Engineer: The target is the SIS domain protein from Actinomyces.

Target sequence: MGVHDLDLQASSRSLDAAVFEKVADLLADENRRLHLAAVASGRPVMRYFATLLGYLRGNVVLLDGPDVWAHAAAGIDSDSVVMVSVFDRSPAPVAALIETASEAGASTVMVTNRPGGPLTAEVDHLLAITSQSSPMFRSRVPLMAVLEALLDAICVRVEGADERAGRIEEFFERAGSYVTS

Starting binder: SSQELQFYMQIHGLIKIYRKIMWGEVTDEDYEELEAIGEEVLESDDDSHKGNLAIEVARVVLQAAAEAAAS

The two are predicted to dock like this:
């Protein structure tokens, strides 16, 4: 049995299906502005998620580093949803963002591999995968699997996702015809 | 058209196969797709953040598939 088998078993035991469904509902509500944030090794993961989510719904803002979070924080209000991914550590900028979002009345979501870490009690919704005692704990793949599952769940909830994806593909085809000759 | 988007779609396909492995739902066609995507990603010399993420995903999923097939 390899390291990934242990993660698969642990992940399935740690995911709360009711919380997962609630998060999917929140992320699928296009009337709410969704802010996606991560730091360090989580940044490429959140960029992946944001890119694919943009095919499904609009009104998504990627906060691609703490240096732009101050500007974004000024626009967070009770109609906002703020989702952070925390891999291994929970640095101070994440704490500041969560505090700001909560004070503004926004819904807060954390997806993390550290269910007992700091700040997990400060968010409205926590999707945690169980940590493992192996090098797999440093892998980002189990977190990405949760995010991919969310993409599937959001896809079935958002009316017009197919039409949106079509409009995006049409733009790429048009832009490619003029730019990539 | 975008190389960045292509990498993200490769990652997406790998993660879907990883989930099928997790639930015991992987098919022979999935294994073939995994090998094709994995070879393409691992032979890339793109050392960007997205390229490094794709390599990590491919290695993890290929290893998980090998372990599942051996069971």
């Amino acid at each position: 049995m390899g390291v990934h088998d242990l993660d698969l078993q642990a992940s399935s035991r740690s995911l709360d299906a009711a919380v997962f469904e609630k998060v999917a509902d929140l992320l699928a509500d296009e009337n709410r502005r969704l802010h996606l944030a991560a730091v360090a090794s989580g940044r490429p993961v959140m960029r992946y998620f944001a890119t694919l989510l943009g095919y499904l719904r609009g009104n998504v803002v990627l906060l691609d580093g703490p240096d732009v979070w101050a500007h974004a924080a000024a626009g967070i209000d009770s109609d906002s949803v703020v989702m952070v991914s925390v891999f291994d550590r929970s640095p101070a900028p994440v704490a500041a963002l969560i505090e700001t979002a909560s004070e503004a009345g926004a819904s807060t979501v954390m997806v993390t591999n550290r269910p007992g870490g700091p700040l997990t009690a400060e968010v409205d919704h926590l999707l945690a995968i169980t940590s493992q005692s192996s090098p797999m704990f440093r892998s980002r793949v189990p977190l990405m699997a949760v995010l991919e599952a969310l993409l599937d769940a959001i896809c079935v909830r958002v009316e017009g996702a197919d039409e949106r994806a079509g409009r995006i593909e049409e733009f790429f085809e048009r832009a490619g015809s003029y730019v990539t000759s | 058209s975008s190389q960045e988007l292509q990498f993200y779609m490769q990652i997406h396909g790998l993660i879907k196969i990883y989930r099928k492995i997790m639930w015991g739902e992987v098919t022979d066609e999935d294994y073939e797709e995994l090998e094709a995507i994995g070879e393409e990603v691992l032979e890339s010399d793109d050392d960007s953040h997205k390229g490094n993420l794709a390599i990590e995903v491919a290695r993890v999923v290929l290893q998980a598939a090998a372990e599942a097939a051996a069971s």

None of these binders has been made or tested; all structures and binding effects are predictions.

Does Q63I reduce how well the binder holds onto the target?

Analyst: Yes, the predicted hold is greatly reduced. Gln63, on the binder's third helix, has no steady target contact, and the Ile63 mutant cannot be placed reliably, so contacts don't explain the loss. The starting binder remains the parent sequence.

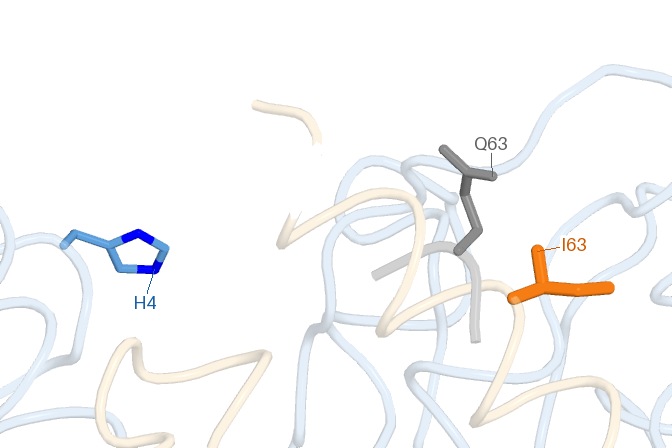
Q63I near target His4, with the old side chain gray, the new one orange and target residues blue. Only one of the repeated predictions is pictured each time, with dashes for its possible hydrogen bonds; some don't hold up in repeat predictions, and the text doesn't count them.

Engineer: What is the expected affinity change for K50M?

Analyst: A large increase. Lys50, on helix 3, makes no lasting contact, whereas Met50 lies against target Pro44 and Arg47. An uncharged, greasy chain plausibly suits the proline ring and avoids repelling the arginine. The binder also shifts: its His49 reaches target Pro44 and its Leu53 reaches target Arg140, while its Lys16 loses a salt bridge to target Asp152. K50M joins the parent sequence.

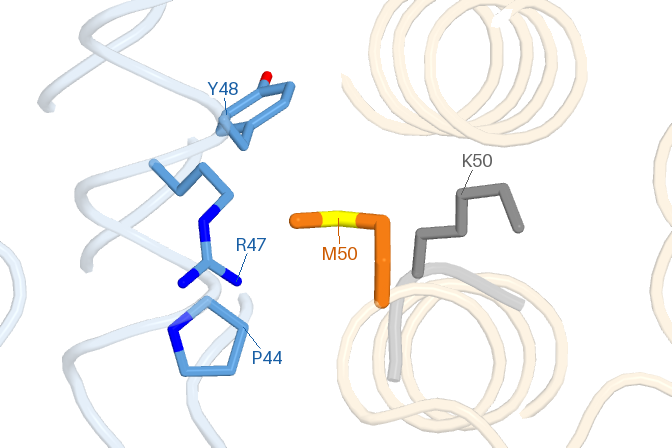
K50M with target Pro44, Arg47 and Tyr48.

Engineer: True or false: the W23A mutant and the parent sequence bind about equally.

Analyst: True, as modelled. Trp23, on binder helix 1, rests against target Leu6 and Asp7, and alanine gives up both contacts. The large ring apparently adds little there. The swap is not kept.

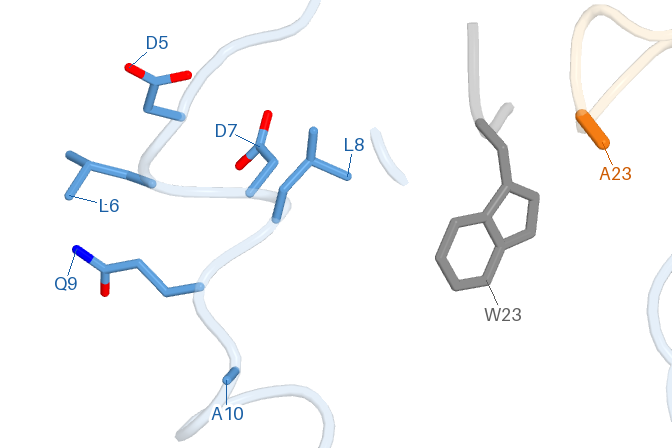
W23A beside the target stretch from Asp5 to Ala10.

Engineer: Is the effect of E25S on affinity positive, negative or null?

Analyst: Null, by prediction. Position 25 is in a binder loop, where neither glutamate nor serine engages the target, which may be why the charge is dispensable. Glu25 stays.

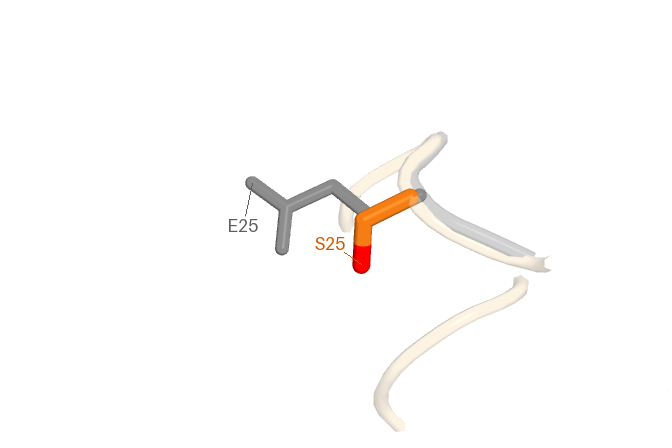
E25S, with the old binder laid onto the new pose and no target residue close enough to draw.

Engineer: What happens to binding with E4A?

Analyst: It is predicted to fall sharply. Glu4, early in binder helix 1, only grazes target Arg47; alanine has no steady contact, and the binder changes position. Attraction between the opposite charges may help orient the helix, but so light a contact hardly explains so large a loss. Glu4 is retained.

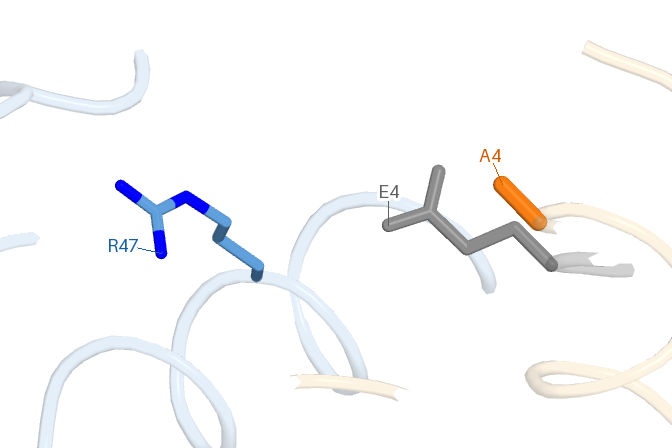
E4A with target Arg47.

Engineer: Would Y18F hurt the binder's grip?

Analyst: Yes, the computed grip is far weaker. On helix 1, both rings sit against target Val141 and Ala145. The only chemical difference is tyrosine's hydroxyl, which suggests that it matters, though the contacts don't show why. The parent sequence keeps Tyr18.

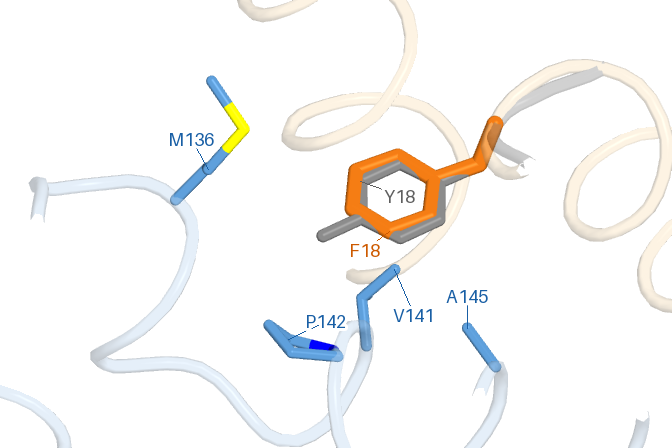
Y18F with target Met136, Val141, Pro142 and Ala145, the old binder laid onto the new pose.

Engineer: Does H49E loosen the binder's hold?

Analyst: No, the predicted hold becomes firmer. His49, on binder helix 3, touches target Pro44. Glutamate preserves that contact and adds salt bridges to target Arg43 and Arg47, so the gain probably comes from placing a negative charge at a positive patch. H49E is carried forward alongside K50M.

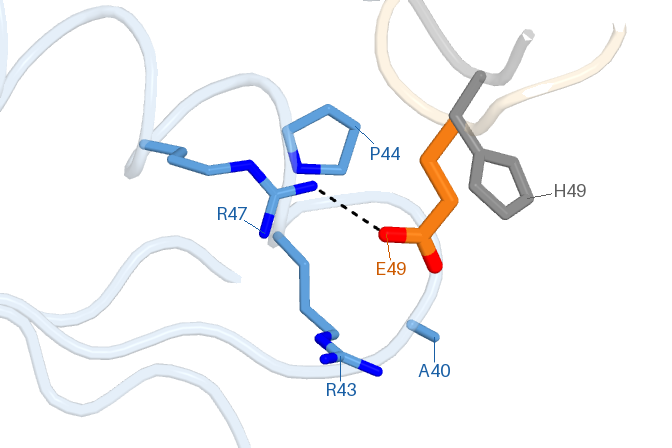
H49E with target Ala40, Arg43, Pro44 and Arg47.

Engineer: On this new parent sequence, what affinity change is expected for W23A?

Analyst: None to speak of. Alanine again loses the tryptophan's packing against target Leu6 and Asp7. The same outcome in two backgrounds supports the idea that these contacts are optional. Trp23 is left in place.

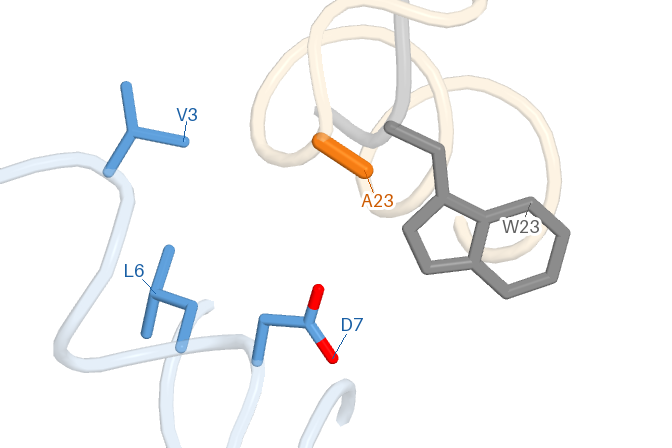
W23A with target Val3, Leu6 and Asp7.

Engineer: The H12R mutant binds about as well as the parent sequence: true or false?

Analyst: False; it is predicted to bind worse. His12, on binder helix 1, packs against target Tyr48, shares a backbone hydrogen bond with it, and hydrogen bonds to target Glu148 and Glu169. Arginine trades all that for a salt bridge to Glu148. The compact ring seems to fit these neighbours better than a long charged chain, and it stays.

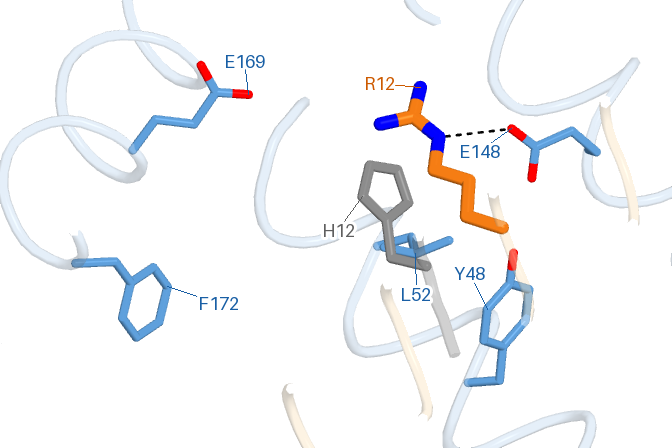
H12R with target Tyr48, Leu52, Glu148, Glu169 and Phe172.

Engineer: Is the effect of Y8I positive, negative or null?

Analyst: Positive, in the predictions. Tyr8, on binder helix 1, lies against target Tyr48 and Thr51 and hydrogen bonds to the threonine. Isoleucine loses that bond but touches both residues and also target Leu52. Nearby, binder His12 gains packing with Leu52 and loses its backbone bond to Tyr48, while binder Met50 now meets Tyr48. Snugger nonpolar packing may outweigh the lost hydrogen bonds. Y8I enters the parent sequence.

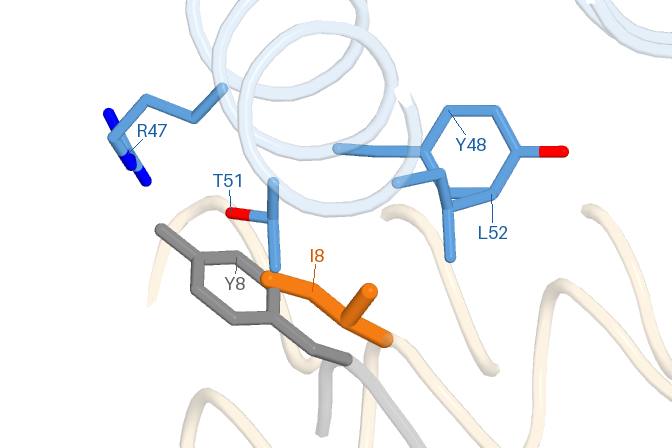
Y8I with target Arg47, Tyr48, Thr51 and Leu52.

Engineer: What happens to binding in the L53T mutant?

Analyst: It is expected to stay put. Leu53, on binder helix 3, covers target Pro44, Val45, Arg140 and Met144. The smaller threonine keeps only Arg140 but hydrogen bonds to it, perhaps offsetting the lost packing. Binder His12 also gains packing against target Glu148, while binder Glu56 loses its packing against Arg140. The swap is set aside.

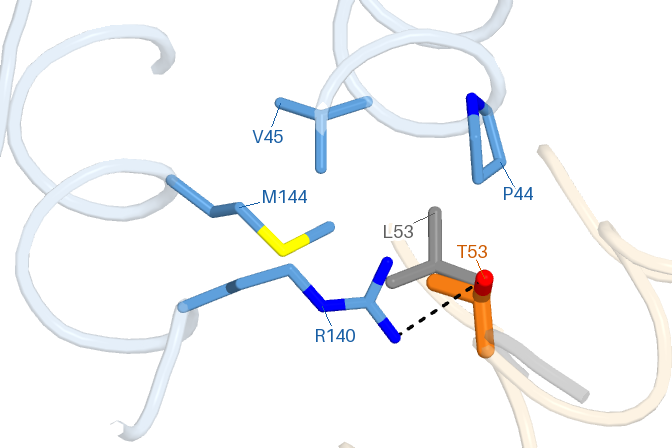
L53T with target Pro44, Val45, Arg140 and Met144.

Engineer: Would E56G weaken the grip?

Analyst: No, modelled binding holds steady. Glu56, on binder helix 3, meets target Arg140 through a salt bridge, packing and a hydrogen bond to its backbone. Glycine loses all of these, and binder Leu53 also leaves Arg140. Binder His12 and Ile15 gain packing against target Glu148 and Val141, respectively. That may compensate, or the ion pair may be worth little in competition with water. Glu56 remains.

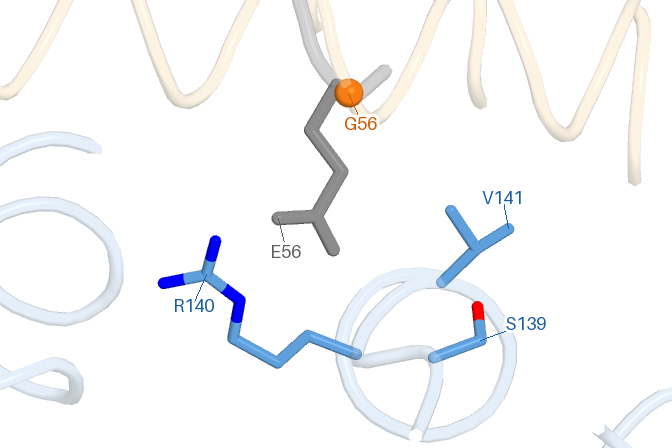
E56G with target Ser139, Arg140 and Val141.

Engineer: Does R19M reduce the hold on the target?

Analyst: No, the predicted hold is about the same. Arg19, on binder helix 1, forms salt bridges with target Asp7 and Asp152 and lies along Ala145, Glu148 and Ala149. Methionine keeps only the last two. Binder Met22 and Trp23 also let go of target Ala10 and Asp7, respectively. However, binder Lys16 takes over the bridge to Asp152, which may cushion the change. The parent sequence is unchanged.

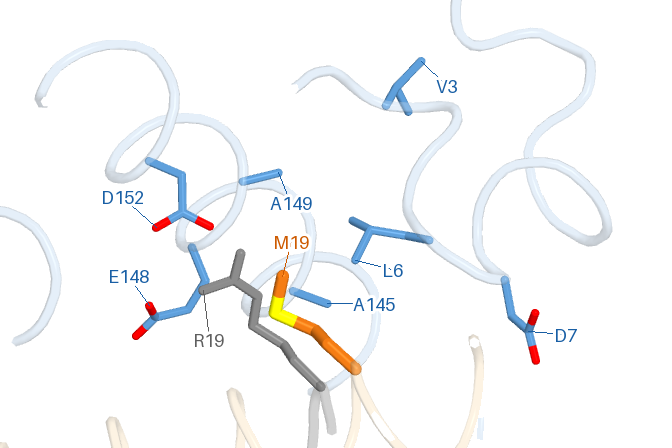
R19M with target residues including Asp7, Ala145, Glu148, Ala149 and Asp152.

Engineer: What affinity change is expected from L5F?

Analyst: Essentially none. Leu5, on binder helix 1, leans on target Phe172. Phenylalanine does too and reaches target Thr51, but binder Ile8 loses target Leu52. The extra bulk seems to exchange one contact for another, and it is not adopted.

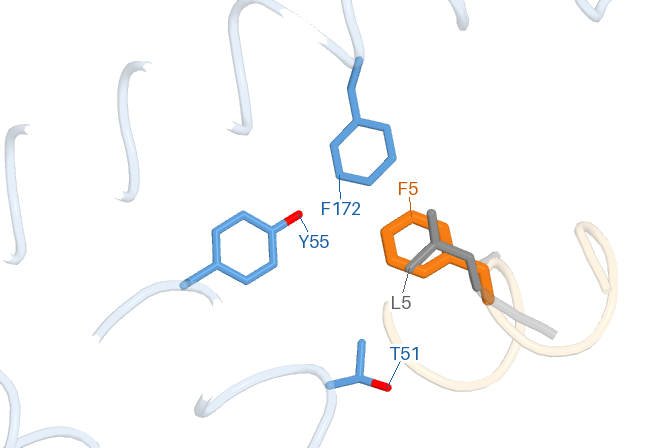
L5F with target Thr51, Tyr55 and Phe172.

Engineer: True or false: I11L leaves binding about equal to that of the parent sequence.

Analyst: True, as computed. Either side chain on helix 1 touches target Tyr48, and leucine adds target Met144. Binder His12 and Ile15 gain packing with target Glu148 and Val141, while binder Met50 and Glu56 lose it with target Tyr48 and Arg140. These changes appear to balance, and Ile11 stays.

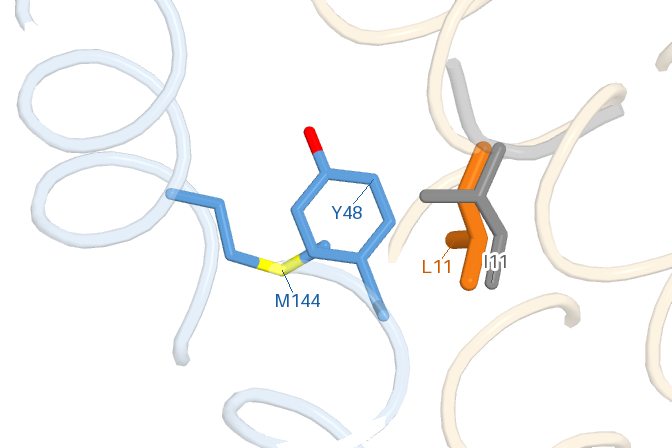
I11L with target Tyr48 and Met144.

Engineer: Is M22K positive, negative or null for affinity?

Analyst: The predicted effect is null. Met22, on binder helix 1, touches target Ala10, while lysine finds no steady partner. That small nonpolar contact probably carries little weight. The swap is not carried forward.

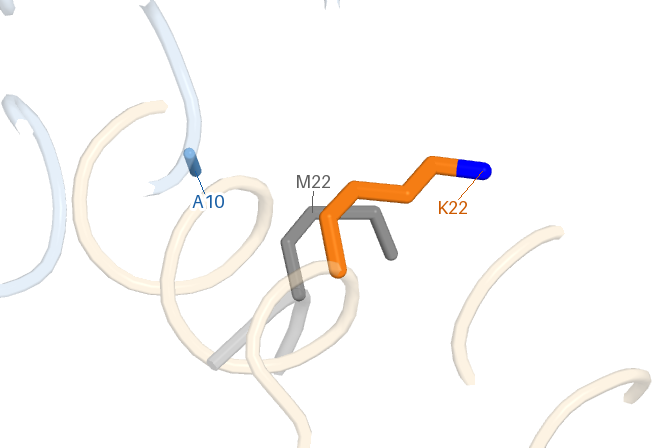
M22K with target Ala10.

Engineer: What does Q6F do to binding?

Analyst: Predicted binding stays where it is. Neither glutamine nor phenylalanine at this helix 1 position makes lasting contact with the target, so the added ring presumably has nothing to grip. Gln6 is kept.

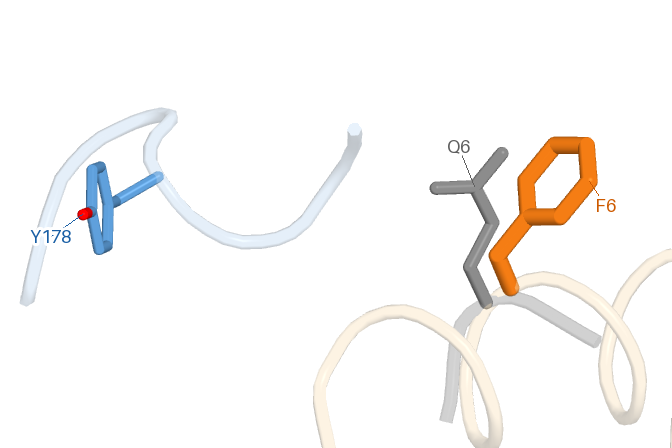
Q6F with target Tyr178.

Engineer: Would E40R hurt the grip?

Analyst: No, binding is expected to hold steady. Position 40 is on binder helix 2, and neither side chain engages the target, which likely explains why even a charge reversal is tolerated. Glu40 stays.

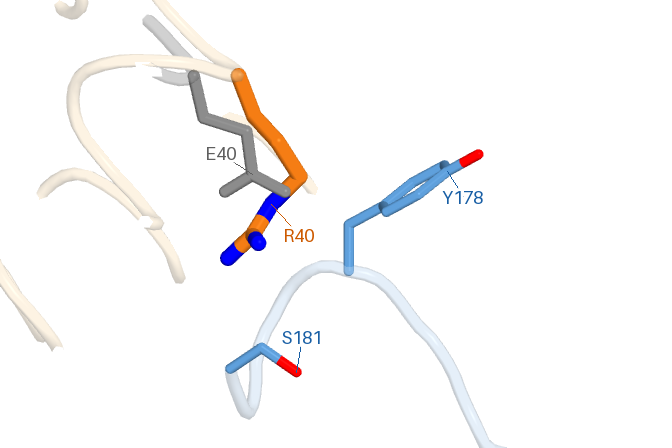
E40R with target Tyr178 and Ser181.

Engineer: Which design ranks best overall?

Analyst: The Y8I+H49E+K50M mutant, which is predicted to bind far better than the start and has a confidently modelled interface.

Its sequence: SSQELQFIMQIHGLIKIYRKIMWGEVTDEDYEELEAIGEEVLESDDDSEMGNLAIEVARVVLQAAAEAAAS

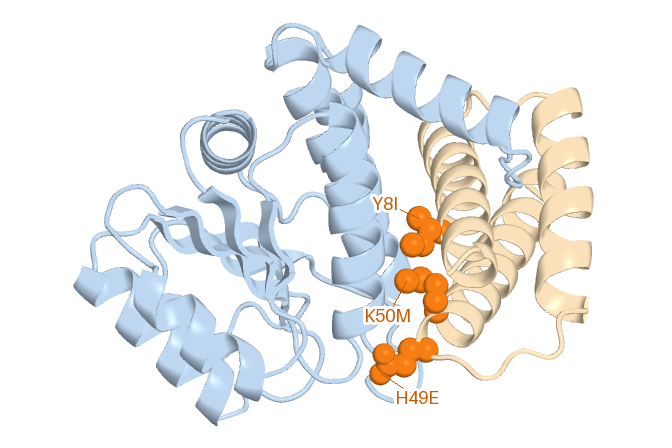
The whole final complex, with the target pale blue, the binder pale orange and the side chains of Y8I+H49E+K50M as orange spheres.

Engineer: What does this target want from a binder?

Analyst: The predictions favor a largely nonpolar face on binder helices 1 and 3, with acidic residues near target Arg43 and Arg47. On helix 3, that means glutamate at 49 to pair with both arginines and methionine at 50 against target Pro44, Arg47 and Tyr48. On helix 1, it means Glu4, which bridges to Arg47 in the final model, a branched nonpolar isoleucine at 8, histidine at 12 to hydrogen bond with target Glu148, and tyrosine at 18 over target Val141 and Ala145. Binder Ile15, Val57 and Val60 also cover the target's nonpolar surface around Val141 and Met144, though no swap probes them.

Binder positions 5, 11, 19, 22, 23, 53 and 56 touch the target yet each tolerates the swap tried, so a visible contact need not be an essential one. The predictions argue against alanine at 4, arginine at 12, phenylalanine at 18, lysine at 50 and isoleucine at 63.